Editing an antibody against a DUF1659 domain-containing protein

The target is a DUF1659 domain-containing protein from Bacillota: MPIIANQANSKVKLVLNAGLDVNNKTIMKSKTFANVKSAAQNEDLYNLGVAISDLQEYELANIVRYDEYELLEEI

The starting antibody Fv, numbered sequentially along each chain: VH: QVQLVQSGAEVRKPGASVTVSCKTSGYTFTSYSIVWVRQAPGQGLEWMGVIDLYDGMKYFAQKFKGRVTLTRDTSTSTVFMELSSLRSDDTAIYYCARGGPYDDDGDLYPGFDFWGQGTLVTVSS VL: DIVMTQSPLSLPVTPGEAASISCRSSQSLLSLFESNYMDWYLQKPGQSPQLLIYLVSNRFTGVPHRFSGSGSGTEFTLKISRVEAEDVGVYYCMQGLVPHTFGQGTKVEIK

The predicted pose of the binder on its target:
């Protein structure tokens, strides 16, 4: 029986620079958005992340996409 | 039981600032967000911003960015909204409301399920 | 920003009649996400808003079954199967993507 990958919903994470702590080390914060369509294009997700980032005070450092696959036996 | 209790009515002159407090009880303060919504006399609802209490993240409507400051005091389970550079068209009832819980995997969205009683802010010369 | 447009803006009803309120979004609420983030709120006279429906069709705790929500993408509807006197107030739709935006409101009143 061959094994196939069934793609689940994706997530997008904004990684933000929240400034420095008391020891002058960078504080990084993140915010994750679930229930993203697996077919969503990377450019569209990036643009969404930038638009959301413009509504908050921290500097956007990067945007991370998570894809999830369920491994199943083919019926 | 979940409660959000707001500070009392305020009167200010144009150019001043005002702070409205929102004291919460009956739930885990740091597991939810607090949103701020205002309503001018005879008008509809307008979202102003949100503070996520889990991580302290804040989001603001563009119209209010730069004029609204959201802060919290975890020891008293209280959120504070400061609106600066007040204008006469800032006269409104200001509401706080609880937004959905979060987990490590992303946002859960149950809507704005509990609301404060509202705080009338009047801006007049 | 996503503009939410409600109709009608005023809805006089006789008790026991059905009522229907529509809400249209300027963009699909399903563009990048699998869920329609759409809520309905009721503001009774002199009160704070209260949540009625979340995620299009889910009744919040304690909301009577005469309230139902439906729709997808850009078109959404709130129905009240048999209006009661306590249902008087202003109904707002809201899209739940940041930045959050409300419809203009629909005033339901007894005629």
């Amino acid at each position: 029986m061959p094994i196939i990958a069934n793609q689940a919903n994706s997530k997008v994470k904004l990684v933000l620079n929240a400034g420095l702590d008391v020891n002058n080390k960078t504080i990084m914060k993140s915010k994750t958005f679930a229930n993203v369509k697996s077919a969503a294009q990377n450019e569209d997700l990036y643009n969404l992340g930038v638009a959301i980032s413009d509504l908050q005070e921290y500097e956007l450092a990067n945007i991370v996409r998570y894809d999830e696959y369920e491994l199943l036996e083919e019926i | 039981q979940v409660q959000l209790v707001q500070s009392g009515a305020e009167v200010r002159k144009p150019g001043a600032s005002v702070t409205v407090s929102c004291k919460t009880s009956g739930y885990t303060f740091t597991s939810y967000s607090i949103v701020w919504v205002r309503q001018a006399p005879g008008q509809g609802l307008e979202w102003m911003g949100v503070i996520d209490l889990y991580d302290g993240m804040k989001y603001f409507a563009q119209k209010f960015k730069g004029r609204v400051t959201l802060t919290r005091d975890t020891s008293t389970s209280t959120v504070f909204m400061e609106l600066s550079s007040l204008r006469s068209d800032d006269t409104a009832i200001y509401y706080c409301a609880r937004g959905g819980p979060y987990d490590d995997d992303g946002d859960l969205y149950p809507g704005f399920d509990f609301w404060g009683q509202g705080t009338l802010v009047t801006v007049s010369s | 920003d996503i503009v939410m447009t409600q109709s009608p803006l005023s809805l006089p009803v006789t008790p026991g009649e059905a009522a229907s309120i529509s809400c249209r979004s300027s963009q699909s609420l399903l563009s990048l996400f699998e869920s329609n983030y759409m809520d309905w709120y009721l503001q009774k006279p002199g009160q704070s808003p209260q949540l009625l429906i979340y995620l299009v069709s889910n009744r919040f705790t304690g909301v009577p079954h005469r309230f139902s929500g439906s729709g997808s993408g850009t078109e959404f509807t709130l129905k009240i199967s048999r209006v009661e006197a306590e249902d008087v107030g202003v109904y707002y739709c809201m899209q739940g993507l940041v930045p959050h935006t409300f419809g203009q409101g629909t005033k339901v009143e007894i005629k």

All structures and binding effects here are predictions, not measurements, and may be mistaken.

The first step pairs heavy-chain G106I with light-chain E34V. Gly106, in CDR-H3, grazes target Thr32 and Ala34, while Glu34, in CDR-L1, rests against target Asn9 and Lys37 and hydrogen-bonds to Asn35, backbone to backbone. The pair is predicted to improve binding and becomes the current lead. Val34 keeps those contacts and also packs against Asn35, whereas Ile106 only grazes Ala34. Valine may fit this target loop more snugly, but neither edit is tested alone.

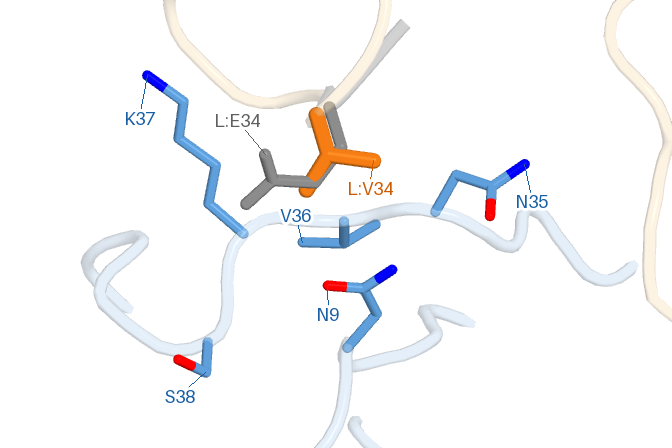
Light-chain E34V beside target Asn9, Asn35 and Lys37, with the old side chain gray, the new one orange and target residues blue. These views use one predicted model apiece and draw its polar contacts as dashes; the discussion ignores those that don't recur across predictions.

Light-chain L32A changes a CDR-L1 leucine that lies against target Asp44, Leu45 and Leu48 and shares a backbone hydrogen bond with Lys37. It is predicted to impair binding and is dropped. Alanine retains only the hydrogen bond, its methyl group probably being too short to reach the helix.

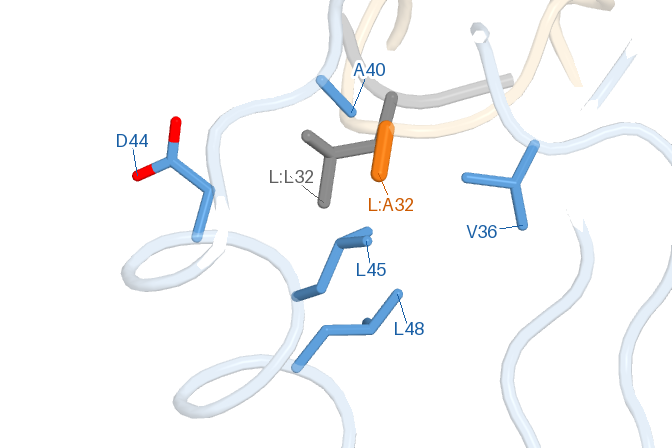
Light-chain L32A near target Asp44, Leu45 and Leu48.

Heavy-chain Y102F/D105S alters CDR-H3, where Tyr102 brushes target Lys31 and Asp105 forms a salt bridge with target Lys11. Predicted binding is about the same, so the current lead stays. Phe102 has no steady contact and Ser105 merely skims target Ala34, suggesting that the salt bridge contributes little.

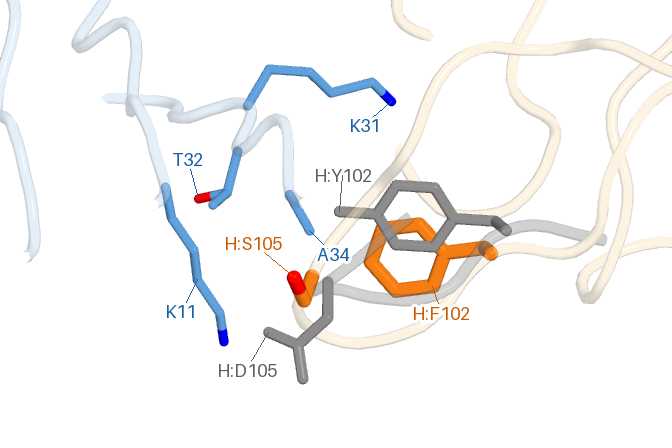
Heavy-chain Y102F/D105S near target Lys11, Lys31 and Ala34.

Heavy-chain D104N neutralizes a neighboring aspartate that just reaches target Thr32. No real change in binding is predicted, and the edit is not kept. Asn104 hydrogen-bonds to target Ser30 and through a backbone bond to Thr32, while heavy-chain Tyr59 loses contact with target Lys31. The new bonds may simply replace bonds to water.

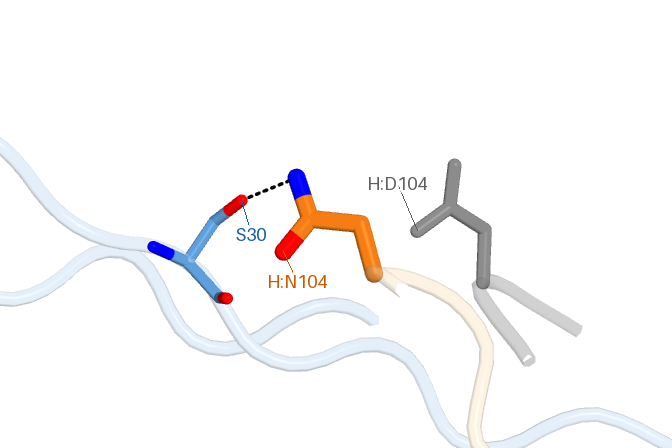
Heavy-chain D104N near target Ser30.

Heavy-chain D104E instead lengthens that aspartate beside target Thr32 and preserves its charge. Modelled binding again holds level, leaving the current lead in place. Glutamate also only grazes Thr32, so the extra reach apparently finds no partner.

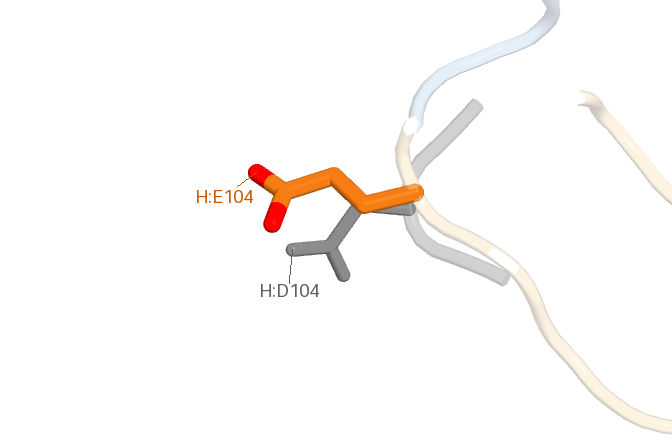
Heavy-chain D104E, with no target residue close enough to draw.

Heavy-chain D55N/Y59V moves to CDR-H2. Asp55 has a salt bridge to target Lys31 and a backbone hydrogen bond to Lys29; Tyr59 lies against target Lys31, Ile52, Leu55 and Gln56. This step is predicted to impair binding severely and is discarded. The complex cannot be placed reliably, so its contacts are unknown. Losing the charge, the large ring or both could be responsible.

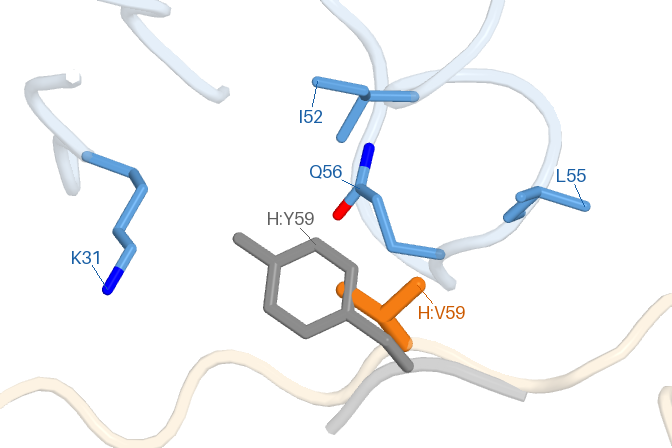
Heavy-chain Y59V with target Lys31, Ile52, Leu55 and Gln56.

Light-chain L30F/L32I replaces Leu30, which has a backbone hydrogen bond to target Lys37, and Leu32, which covers target Asp44, Leu45 and Leu48. With predicted binding essentially unchanged, neither edit is kept. Both positions still bond to Lys37; Phe30 also leans on it, and Ile32 touches Asp44 and Leu48 but not Leu45. Isoleucine seemingly supplies bulk that alanine lacks, though Phe30 could be masking a loss.

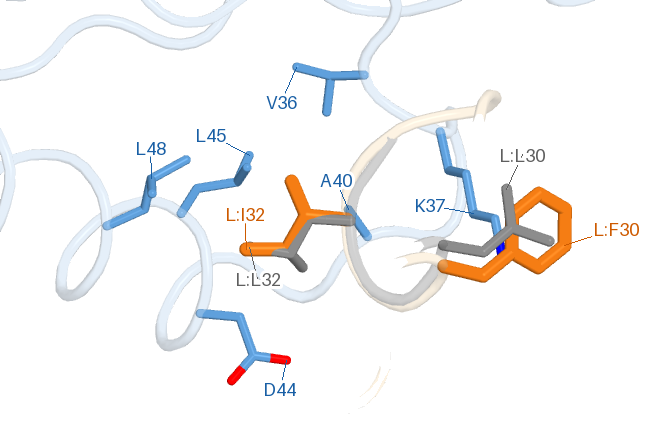
Light-chain L30F/L32I near target Lys37, Asp44, Leu45 and Leu48.

Heavy-chain K58R exchanges a CDR-H2 lysine that lightly touches target Leu55 and Gln56. The prediction is no appreciable change in binding, and the lysine stays. Arg58 forms a salt bridge with target Glu57, but water may compete well for these charges.

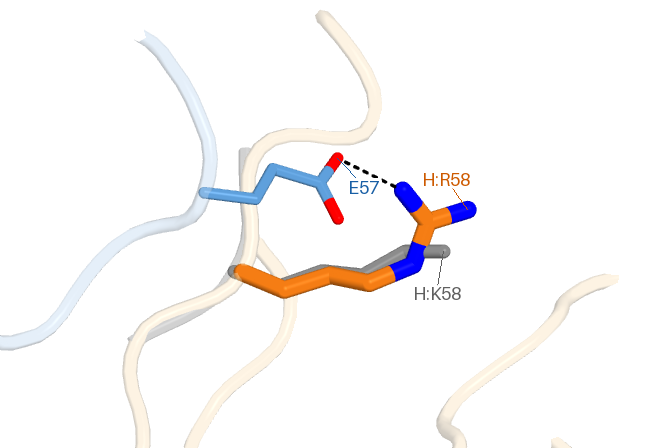
Heavy-chain K58R with target Glu57.

Heavy-chain Y59R replaces the ring lying against target Lys31, Ile52, Leu55 and Gln56. The edit is predicted to impair binding and is set aside. Arginine packs only against Gln56 and brings positive charge near Lys31. Other contacts lapse too, including the salt bridge from heavy-chain Asp105 to target Lys11. Repulsion and lost hydrophobic packing are the likely costs.

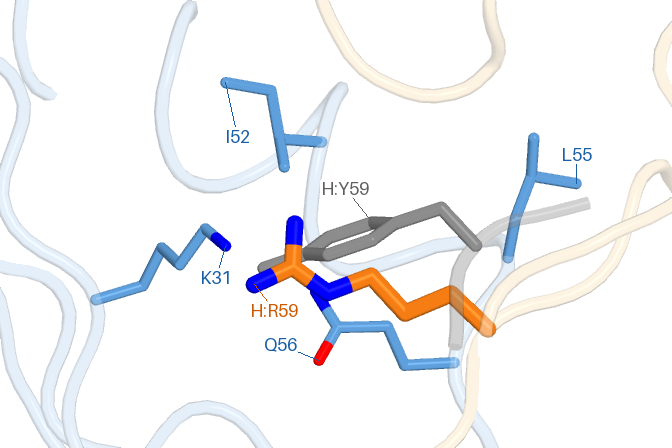
Heavy-chain Y59R with target Lys31, Ile52, Leu55 and Gln56.

Heavy-chain D105E extends the aspartate that rests on target Lys11 and pairs with its charge. Binding is predicted to stay much the same, and the current lead stands. Glutamate keeps the salt bridge without the packing, consistent with a tolerant position.

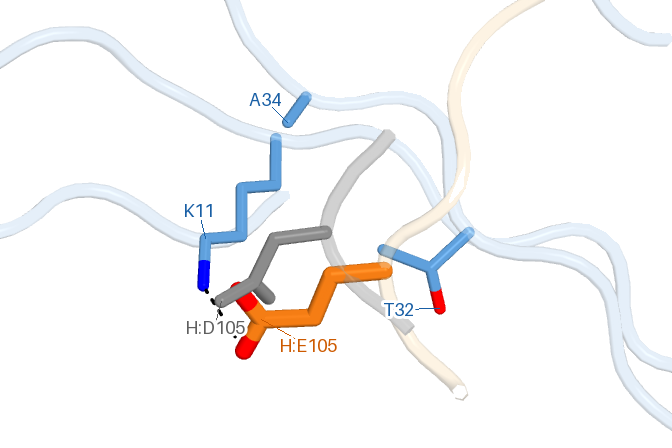
Heavy-chain D105E near target Lys11, Thr32 and Ala34.

Light-chain V98L enlarges a CDR-L3 valine that sits against target Leu55. It is predicted to improve binding and joins the current lead. Leu98 makes only light contact with target Phe33, Ile52 and Leu55, and heavy-chain Tyr59 loses touch with target Lys31. These contacts do not clearly explain the gain, although leucine may better fill the hydrophobic space between strand and helix.

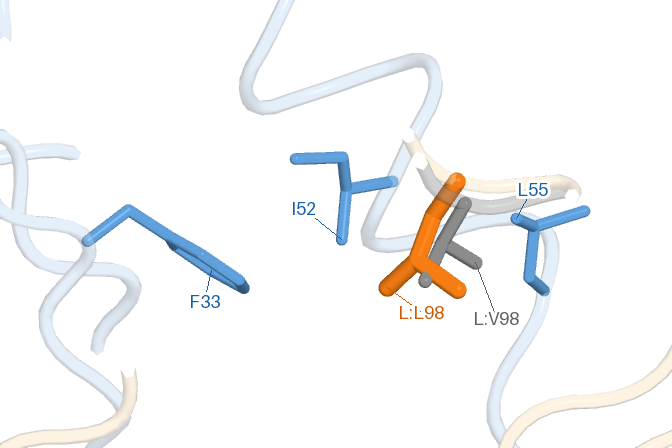
Light-chain V98L with target Phe33, Ile52 and Leu55.

Heavy-chain Y59F removes the hydroxyl from a ring now touching target Ile52, Leu55 and Gln56. This edit is predicted to improve binding, giving a new current lead. Phe59 holds those contacts and regains target Lys31. Heavy-chain Asp52 also packs against Lys31, and light-chain Leu98 settles onto target Phe33. A wholly nonpolar ring probably suits this patch, since burying a hydroxyl is costly without a good partner.

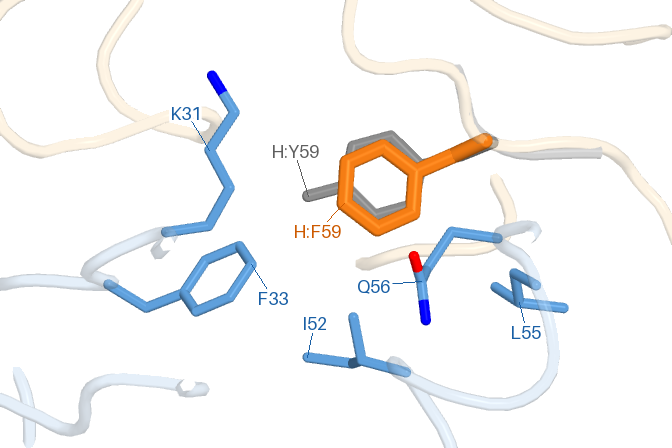
Heavy-chain Y59F with target Lys31, Phe33, Ile52, Leu55 and Gln56.

Light-chain L98S puts a small polar residue in place of the leucine against target Phe33. The step is predicted to impair binding greatly and is rejected. Serine only brushes target Leu55, and new contacts elsewhere do not compensate. The order of leucine, then valine, then serine suggests that this site rewards hydrophobic bulk.

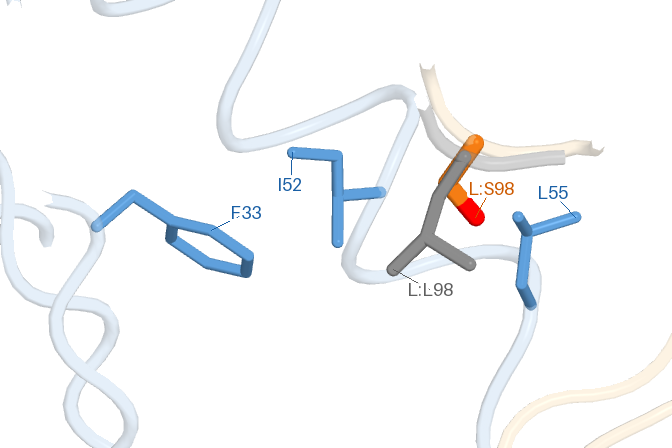
Light-chain L98S with target Phe33, Ile52 and Leu55.

Heavy-chain D52Y replaces a CDR-H2 aspartate that both packs against target Lys31 and forms a salt bridge with it. Predicted binding hardly moves, so Asp52 stays. Tyr52 keeps the packing, but neither it nor heavy-chain Asp55 pairs with the lysine's charge. A backbone hydrogen bond from Asp55 to target Lys29 and a salt bridge from heavy-chain Lys58 to target Glu57 may offset the loss.

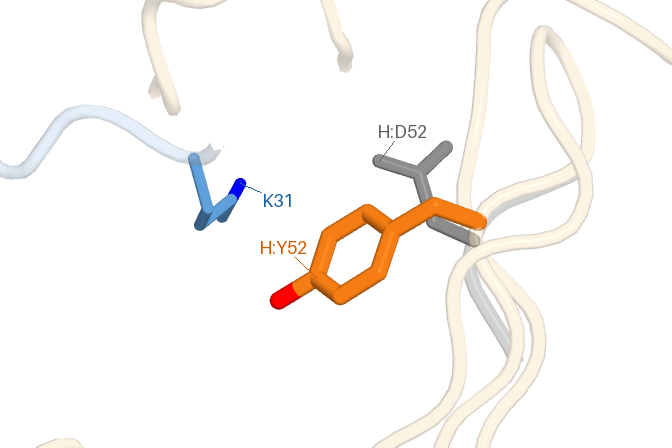
Heavy-chain D52Y with target Lys31.

Heavy-chain D105M changes an aspartate that, in the current lead, only skims target Asn35. It is predicted to be neutral for binding and is not carried forward. Methionine finds no lasting contact, further suggesting that this position matters little.

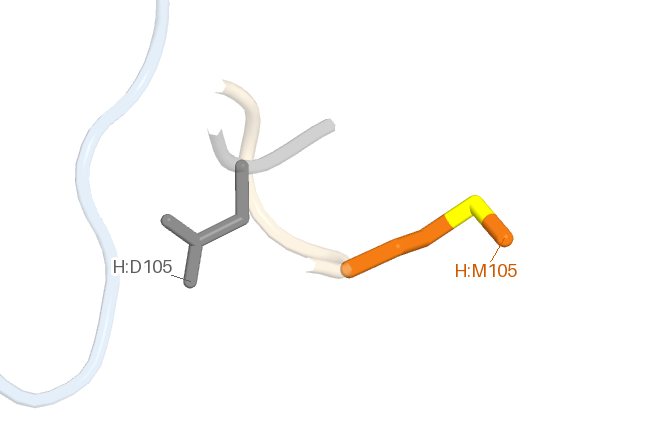
Heavy-chain D105M, with the old binder laid onto the new pose and no target residue close enough to draw.

Heavy-chain D107Y alters a CDR-H3 aspartate with no steady target contact. Modelled binding remains similar, and the current lead is retained. Tyrosine also fails to engage the target, presumably staying in solvent.

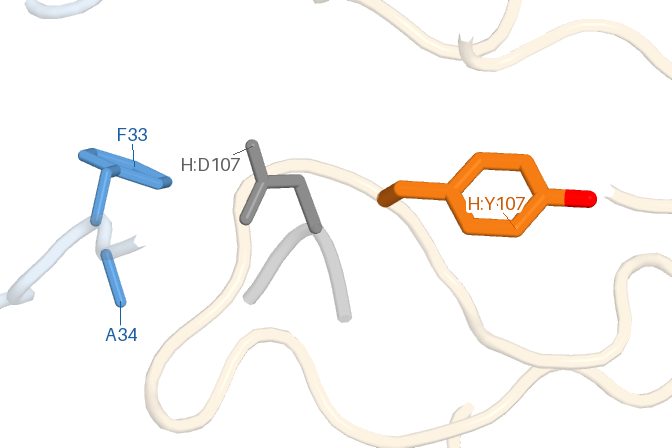
Heavy-chain D107Y near target Phe33 and Ala34.

Heavy-chain D104S/D107F replaces Asp104, which grazes target Thr32, and the unengaged Asp107. Little change in binding is predicted, and the pair is not adopted. Ser104 has no steady contact, while Phe107 lies against target Lys31 and Phe33, and heavy-chain Leu108 also reaches Phe33. The contacts do not explain why this added packing brings no gain.

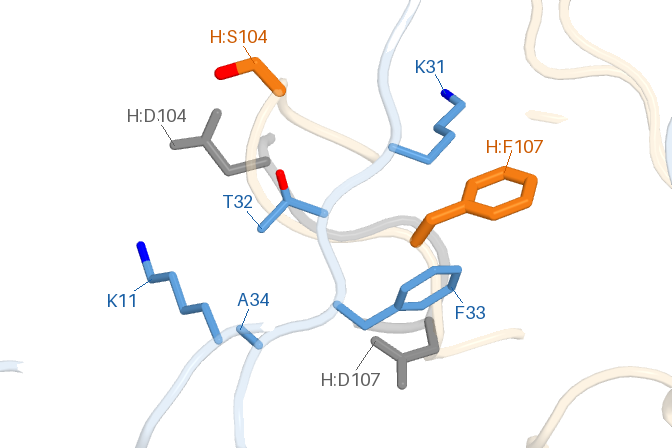
Heavy-chain D104S/D107F near target Lys31, Thr32 and Phe33.

The best design carries heavy-chain Y59F/G106I and light-chain E34V/V98L. It has a confidently modelled interface and is predicted to bind far better than the start.

Its sequence is: VH: QVQLVQSGAEVRKPGASVTVSCKTSGYTFTSYSIVWVRQAPGQGLEWMGVIDLYDGMKFFAQKFKGRVTLTRDTSTSTVFMELSSLRSDDTAIYYCARGGPYDDDIDLYPGFDFWGQGTLVTVSS VL: DIVMTQSPLSLPVTPGEAASISCRSSQSLLSLFVSNYMDWYLQKPGQSPQLLIYLVSNRFTGVPHRFSGSGSGTEFTLKISRVEAEDVGVYYCMQGLLPHTFGQGTKVEIK

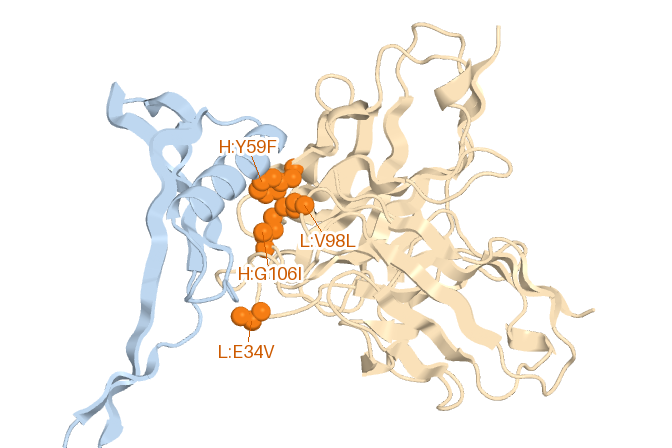
The final complex, with the target pale blue, the binder pale orange and side chains that differ from the start as orange spheres.

The predictions favor hydrophobic side chains that fit the target's helices and adjoining strand. Heavy-chain position 59 does best with phenylalanine against target Lys31, Ile52, Leu55 and Gln56, and light-chain position 98 with leucine against target Phe33. Light-chain position 32 needs a sizable aliphatic group over target Asp44 and Leu48. Valine at light-chain position 34 accompanies a predicted gain, though it shares the credit with heavy-chain Ile106.

Around this core, the model retains backbone hydrogen bonds from CDR-L1 to target Asn35 and Lys37 and from heavy-chain Phe60 to target Leu55. Heavy-chain Asp52 and Asp55 pair with target Lys31, although Asp52 appears replaceable. The predictions argue against shrinking light-chain positions 32 or 98, placing positive charge at heavy-chain position 59, or removing that position's ring together with the charge of Asp55. Extra polar contacts from heavy-chain positions 58 and 104, like the other edits tried at 102, 104, 105 and 107, offer little predicted benefit.